User: The target is a bacterial phosphomevalonate dehydratase small subunit-like domain-containing protein.

Target sequence: MERLKLKGRPAYPGRAAGEALVCPHSIQGWAGVSEETGCIIEAGHPEFGKSIQGKILVIPYGKGSTGWSGHFHSAAVAGFSPAGWLFSNIDSRCGVAAAALEVPAVADFPASVDLFTAIKTGDWVELDGGTGEVVVTKR

Starting minibinder: HRYLLDNNYGSFSSSSGSSSFFFDDGVIVINIDDIDDAEEVAKEAIREIAKELGVDVEIDDSFEPDDFLIRDLKVKSSRVFKFPDFYLLLIKLR

Here is the predicted structure of the unmutated complex.
């Protein structure tokens, strides 16, 4: 069992753990996640059909319009929320989403860390949004 | 000043900078993306959101991004998050 320790910037406080869902090209806000299933429905998305519910979402930043956070909030109200976020470079869309959903987040990892190489979908991720500490258990 | 509202998300822009905000169910998140004028942009955004919500708000004369104070009986809490390229102001209402 391989474990990696990473450190980033605290982005929203709290502790979370879950299976990673890694999306190097993010997820679109509009029609990106189904409010009926919580699954990625963005056309052509590499993780199409995977649910965001309870996942540690690993994305670079937001995608598309400034209303991106509102779409993720709508999915969360419908019962489909990530358990935590890792952002390679936090932007305002992601910051607003983490705060509005009140979901722990760590962001802005050092240049020596490539999140999308270090973490794969299915890995177990533990994060502390108050300290910026992240532990990845490779699967 | 320009004010846009769509899907519980709005934006405010002026010659001094811009901000965006989210509000729903007693939670307001204000994004301030002009670091040079963050205090003025934050005050203007708070006043605009207060108008939208029908809430009277008093902003402390010594307001700074790190030391935000709202004197309204409906405000439960507020918190500032600082990032390299923007600030977030989180306000929870009673």
């Amino acid at each position: 069992m391989e474990r990696l320790k990473l450190k980033g910037r605290p982005a929203y406080p709290g502790r979370a753990a879950g299976e990673a869902l890694v999306c190097p090209h993010s997820i679109q806000g509009w029609a990106g996640v189904s409010e009926e299933t919580g699954c990625i429905i963005e056309a052509g998305h590499p993780e199409f059909g995977k649910s965001i519910q309870g996942k540690i979402l690993v994305i670079p930043y937001g995608k598309g319009s400034t209303g991106w956070s509102g779409h993720f909030h709508s999915a969360a109200v419908a019962g489909f929320s990530p358990a935590g976020w890792l952002f390679s470079n936090i932007d305002s869309r992601c910051g607003v989403a983490a705060a509005a959903l009140e979901v722990p987040a760590v962001a802005d990892f050092p240049a020596s860390v490539d999140l999308f190489t270090a973490i794969k979908t299915g890995d177990w991720v533990e994060l502390d949004g108050g300290t910026g500490e992240v532990v990845v258990t490779k699967r | 000043h320009r004010y846009l509202l769509d899907n519980n998300y709005g934006s405010f822009s002026s010659s001094s900078g811009s901000s965006s905000f989210f509000f729903d169910d007693g939670v307001i998140v204000i994004n301030i993306d002009d670091i040079d004028d963050a205090e003025e942009v934050a005050k203007e955004a708070i006043r605009e959101i207060a108008k939208e919500l029908g809430v009277d708000v008093e902003i402390d004369d010594s307001f700074e991004p790190d030391d935000f104070l709202i004197r309204d009986l409906k405000v439960k809490s507020s918190r500032v998050f600082k990032f390299p390229d923007f600030y977030l102001l989180l306000i929870k209402l009673r």

Model: Every structure and outcome here is computed, and none is measured.

User: Binder F81 touches target Y12 and P13, and binder F86 touches target I90, D91 and S92. Evaluate F81Y/F86Y: better, worse or equivalent?

Model: A far worse binder, as predicted, with no reliable placement. The added hydroxyls may be costly to bury, though either mutation could be responsible.

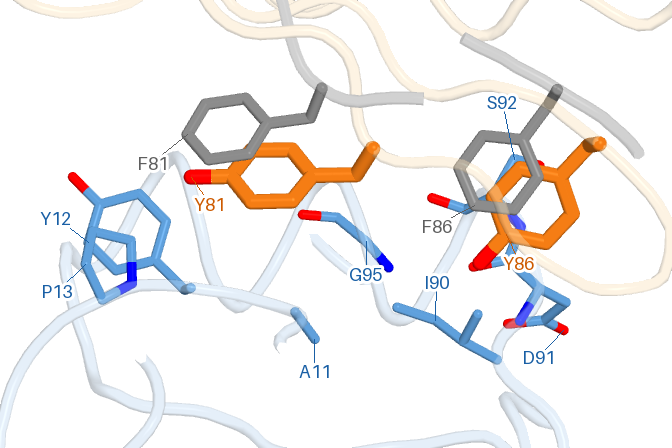
F81Y/F86Y overlaid on the earlier pose, with old side chains gray, new ones orange and target residues, including Y12 and I90, blue. Here and below, any dashes link polar atoms that lie close in one sampled model; the text goes by what most predictions agree on, which may be fewer bonds.

User: Binder N31 and L88 touch target S92 and G95 respectively, and binder K92 salt-bridges target E102. How does N31Y/L88F/K92R alter recognition?

Model: Predicted recognition worsens sharply, and the binding mode becomes uncertain. Two new rings may crowd the target helix.

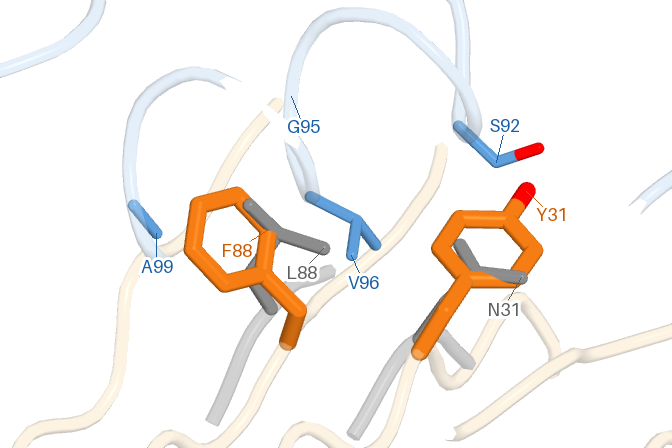
L88F and N31Y near target S92 and G95.

User: Binder F83 lies against target R9, A11 and I90, and binder P84 against R9. Does F83I/P84W gain or lose affinity?

Model: It loses much of its predicted affinity, and no convincing complex emerges. Isoleucine may cover this patch poorly, or tryptophan may disturb the proline's loop.

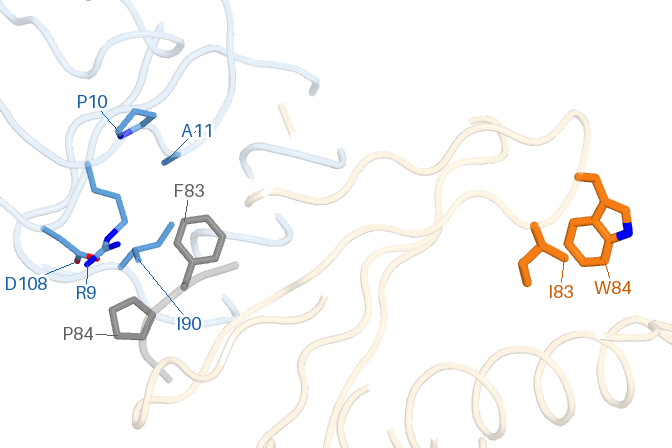
F83I/P84W overlaid on the earlier pose near target R9, A11 and I90.

User: Binder F22 touches target H73 and A100. Changing it along with F83 and L88, is F22E/F83L/L88Y stronger or weaker?

Model: Much weaker in the prediction, with no dependable contacts to read. Losing two aromatic rings is a plausible cost, as is crowding target G95.

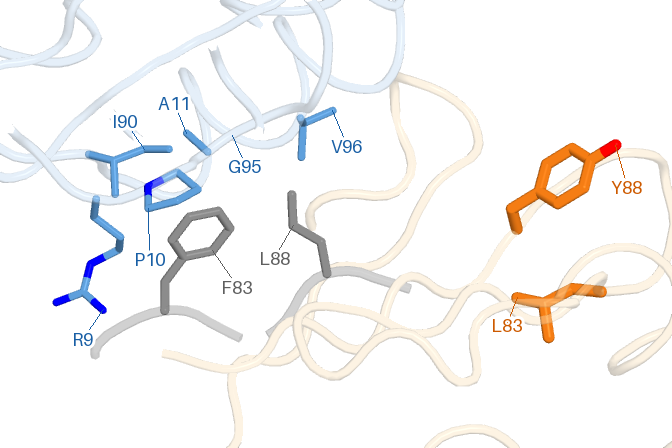
F83L and L88Y overlaid on the earlier pose near target I90 and G95.

User: Binder S19 has no consistent target contact. What's the likely effect of S19E?

Model: Likely a loss in binding. The placement is too uncertain to explain why, and the starting design remains the incumbent.

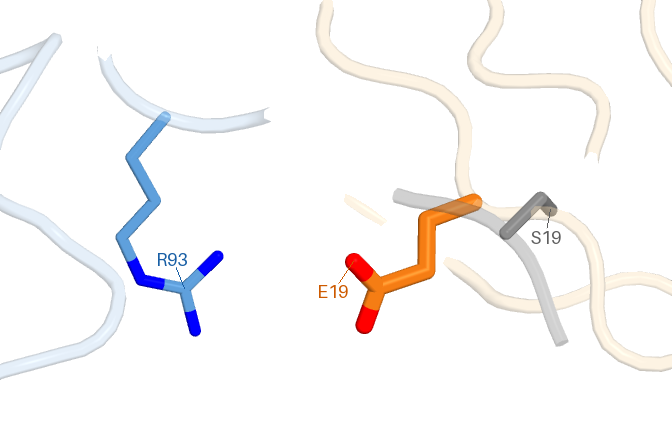
S19E with target R93.

User: Binder F21 also lacks a lasting contact. Evaluate F21H.

Model: A far better binder, as predicted, and the new incumbent. H21 meets target V96. Binder F23 gains target S69 and H73, binder F22 releases H73 and A100, and binder Y9 moves its packing from target T66 to G70. The smaller, more polar ring may let its strand settle differently against the target helices.

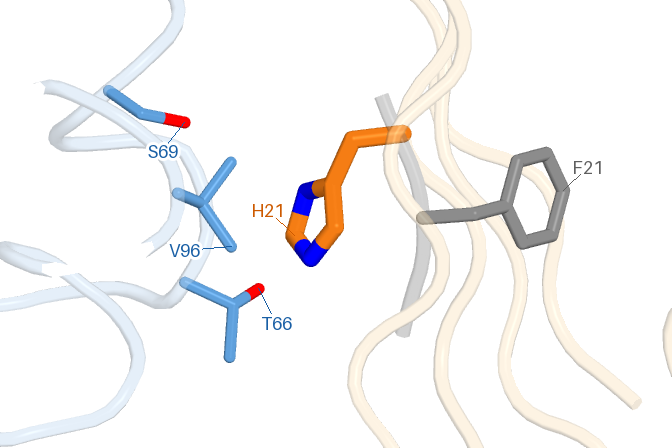
F21H near target T66, S69 and V96.

User: Binder H21 and V29 share target V96, V29 also touches target A100, and binder P84 meets target R9. How does H21F/V29W/P84Q alter recognition?

Model: Modelled recognition worsens greatly, leaving no trustworthy placement. Undoing the helpful histidine probably contributes, and tryptophan may be too bulky.

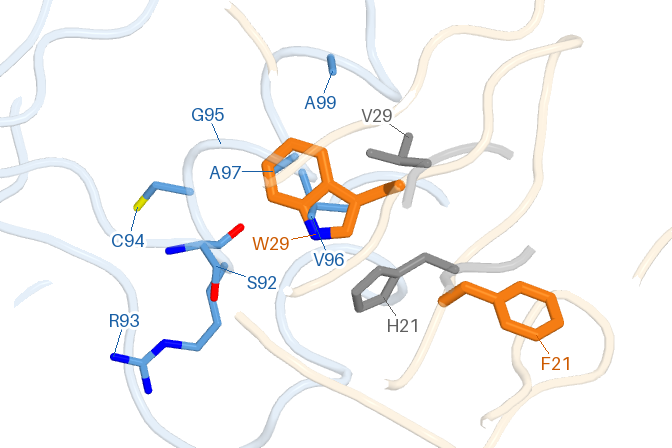
V29W and H21F overlaid on the earlier pose near target V96 and A99.

User: Binder R79 touches target P13, while binder F83 covers target R9, A11 and I90. Tell me whether R79K/F83V gains or loses affinity.

Model: It loses predicted affinity heavily, with no clear docking. Valine probably cannot span the ring's patch, though its effect is not isolated.

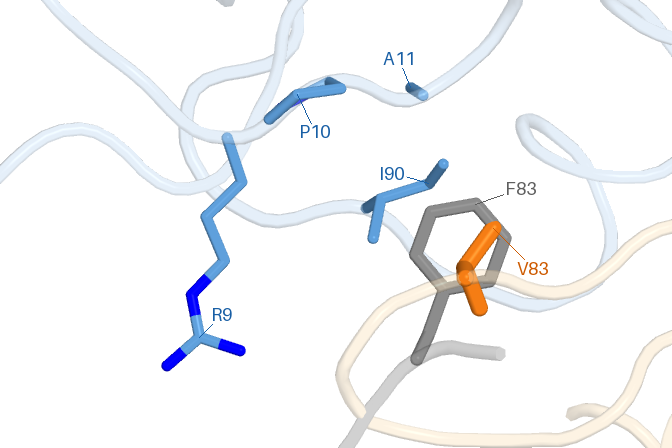
F83V near target R9, A11 and I90.

User: Binder L73, in a loop, has no regular target contact, and binder L90 grazes target Y12 and A99. Would you call L73P/L90V stronger or weaker?

Model: Stronger, by prediction, so both mutations carry forward. P73 still has no partner, V90 just brushes target A99, and binder V29 loses target A100. These contacts do not explain the gain.

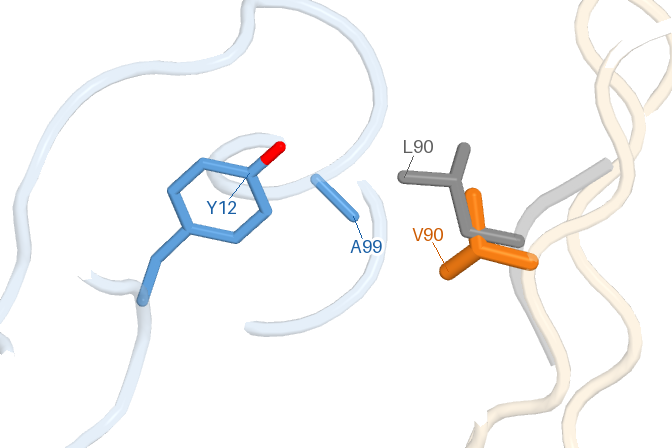
L90V near target Y12 and A99.

User: Binder N31 rests against target S92. What's the likely effect of N31V?

Model: Likely no real change, so the incumbent stays. Valine keeps that contact, suggesting that a compact side chain suffices without the amide.

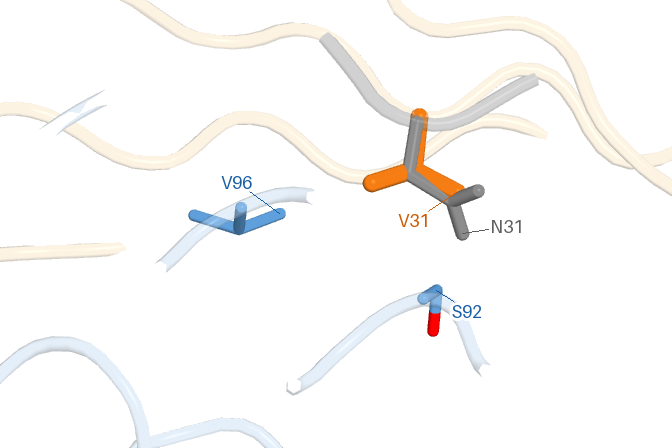
N31V near target S92 and V96.

User: Binder V29 touches target V96, binder R79 skims target P13, and E44 in the binder's helix has no steady partner. Evaluate V29D/E44K/R79E.

Model: A far worse binder in the prediction. D29 still meets target V96, K44 and E79 make no lasting contact, and binder Y9 loses its hydrogen bond to the target T66 backbone. Pressing a carboxylate against a nonpolar side chain is a likely cost, because it sheds water without gaining a polar partner.

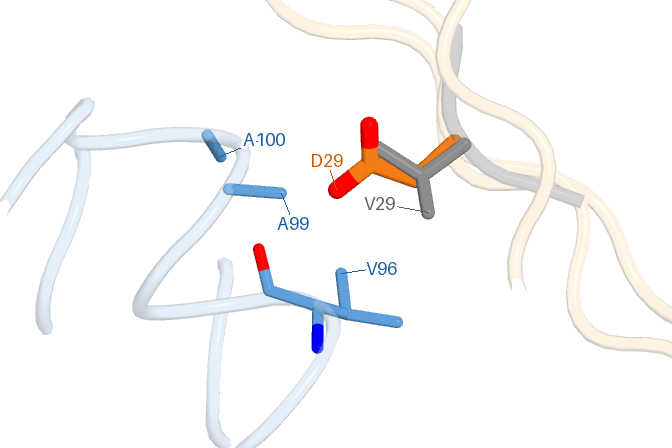
V29D near target V96, A99 and A100.

User: Binder F81 sits against target Y12 and P13. How does F81S alter recognition?

Model: Predicted recognition worsens. Serine loses both contacts, although binder K92 gains packing against target E102. This single mutation suggests that the tyrosine and proline rings favor a broad nonpolar partner.

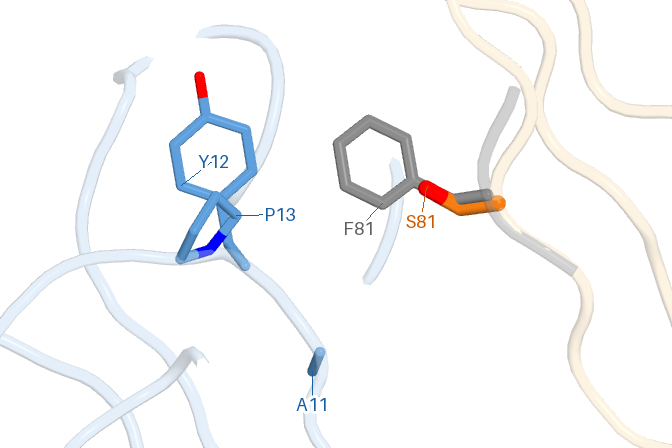
F81S near target Y12 and P13.

User: Binder S19 has no stable contact, while binder D24 and V27 graze target H73 and A100 respectively. Does S19E/D24S/V27I gain or lose affinity?

Model: It gains predicted affinity and becomes the incumbent. E19 touches and hydrogen-bonds to target T66, S24 still grazes H73, and I27 reaches target A100 and E102. Binder N31 adds target V96. Isoleucine's extra reach may help, but credit cannot be divided. S19E alone hurts the starting design, so its effect may depend on its neighbors.

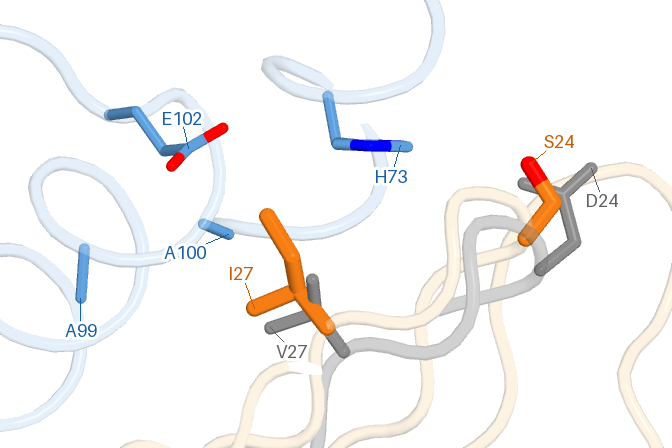
V27I and D24S near target H73, A100 and E102.

User: Binder E19 bonds to target T66, binder F23 spans target S69, H73, V96 and A100, and binder V90 touches target A99. Is E19Y/F23L/V90W stronger or weaker?

Model: Much weaker, as modelled. Y19 and L23 disengage, and binder Y9 loses target G67 and G70. W90 hydrogen-bonds to the target A99 backbone and touches target A99 and E102, evidently without compensating. Losing the ring that bridges two target helices may matter most.

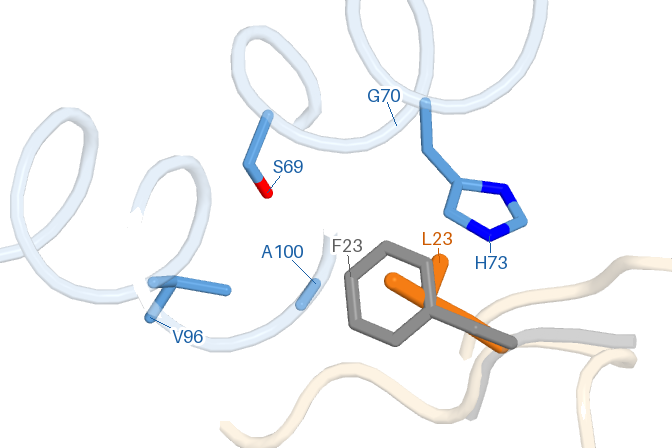
F23L near target S69, H73, V96 and A100.

User: Binder N31 touches target S92 and V96, and binder F83 still covers target R9, A11 and I90. What's the likely effect of N31F/F83L?

Model: Likely a loss in binding. F31 keeps only S92, and L83 only A11. Binder E19 and I27 lose target T66 and E102 respectively, though binder V29 gains target A99 and A100. Leucine seems a poor substitute for the flat ring, but F31 may share the blame.

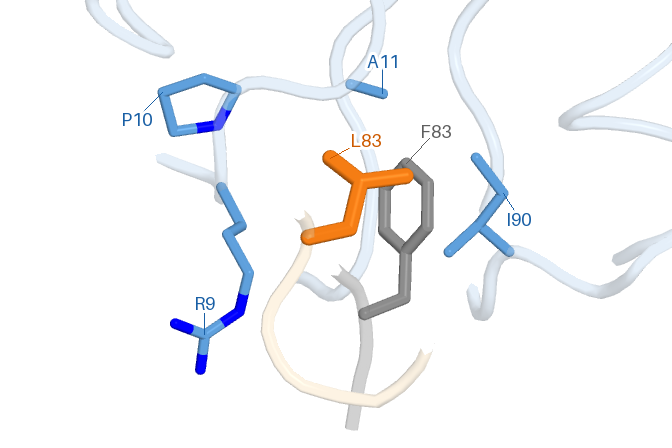
F83L near target R9, A11 and I90.

User: Binder E19 hydrogen-bonds to target T66. Evaluate E19N.

Model: Equivalent in the prediction, so E19 stays. Asparagine loses that contact, while binder V29 gains target A99. The hydrogen bond therefore appears dispensable.

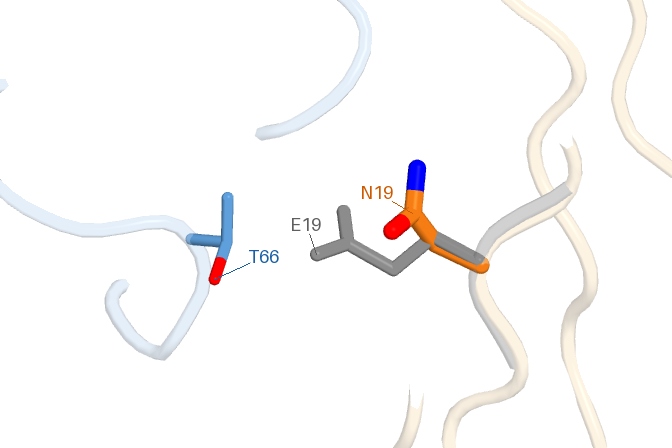
E19N with target T66.

User: Binder P84 leans on target R9. How does P84E alter recognition?

Model: Computed recognition worsens. E84 only brushes R9, and binder N31 loses target V96. No salt bridge to the arginine appears, so proline's shape and rigidity may be worth more here than an opposite charge.

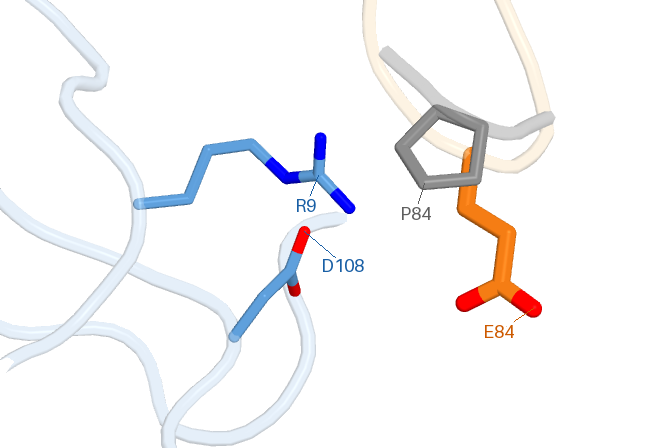
P84E near target R9 and D108.

User: Binder D25 hydrogen-bonds to target H73, and binder P84 touches target R9. Tell me whether D25I/P84A gains or loses affinity.

Model: It loses a great deal of predicted affinity, and the binder shifts. I25 grazes target A99 and A100, and A84 grazes target D108. Binder I27 gains target V96 and binder K82 makes a backbone hydrogen bond to target R9, but binder Y9 and E19 lose target G67 and T66 respectively. The original loop residues may help hold the orientation.

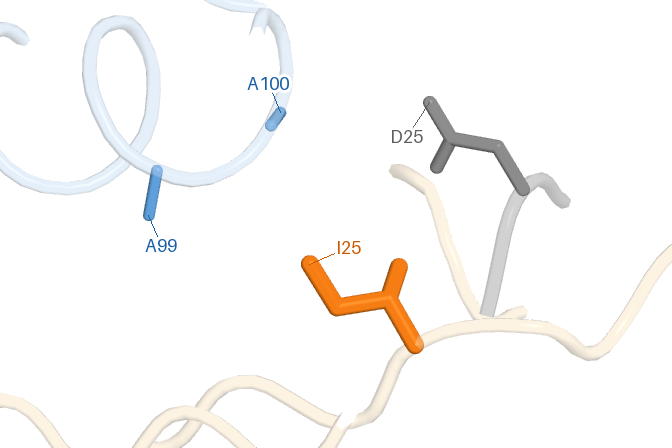
D25I near target A99 and A100, with the old binder overlaid on the new pose.

User: Binder E19 reaches target T66 in the incumbent. Would E19D be stronger or weaker?

Model: Weaker, by prediction. D19 loses T66 and the binder moves. Binder H21 releases target V96 and binder F23 releases target S69 and H73, while binder F22 regains target H73 and A100 and binder V29 gains target A99. Since similarly sized asparagine is tolerated, the trouble may be a charge held close to the backbone.

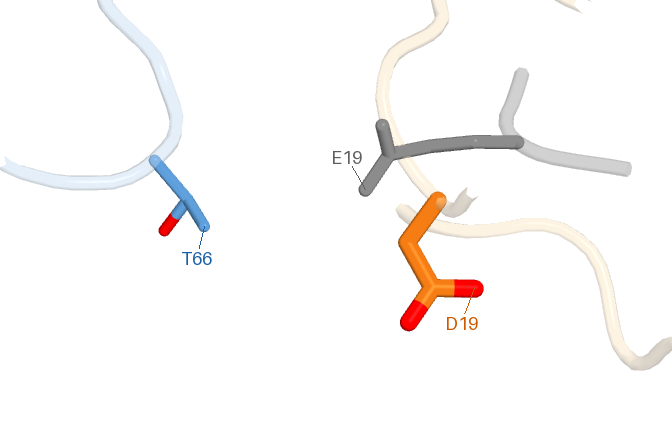
E19D with target T66.

User: Which design comes out best, and what does this target want?

Model: The incumbent, carrying S19E/F21H/D24S/V27I/L73P/L90V, is predicted to bind far better than the start, with a confidently modelled interface.

Final sequence: HRYLLDNNYGSFSSSSGSESHFFSDGIIVINIDDIDDAEEVAKEAIREIAKELGVDVEIDDSFEPDDFLIRDPKVKSSRVFKFPDFYLLVIKLR

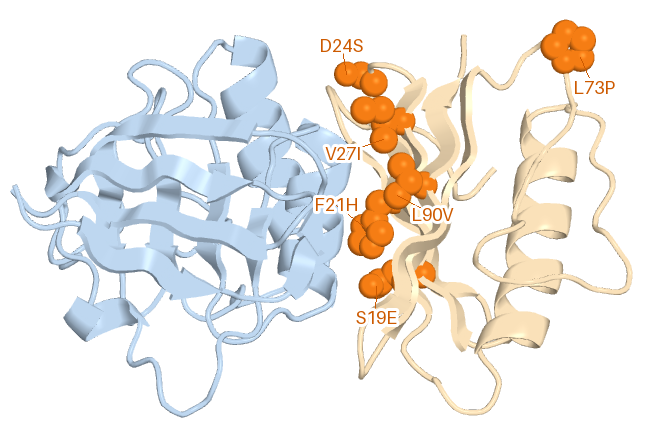
The final complex, with the target pale blue, the binder pale orange and side chains that differ from the start as orange spheres.

The predictions favor a largely nonpolar sheet face with well-placed rings: binder F23 across target S69, H73, V96 and A100, binder F81 on target Y12 and P13, binder F83 on target R9, A11 and I90, and binder F86 on target I90 to S92. Histidine at binder position 21, beside target V96, is the only gain traced to a single mutation.

Along the target helix from S92 to A100, they favor modest, uncharged side chains: binder I27, V29, L88, V90, and asparagine or valine at 31. Around these, binder Y9 covers target G67 and G70, and binder P84, D25 and K92 meet target R9, H73 and E102 respectively. Binder position 19 accepts glutamate or asparagine in this setting.

They disfavor F81S, P84E and E19D individually. Combined mutations also argue, less directly, against replacing the rings at binder positions 23 and 83, putting a charge at 29, or crowding the target helix with large aromatics.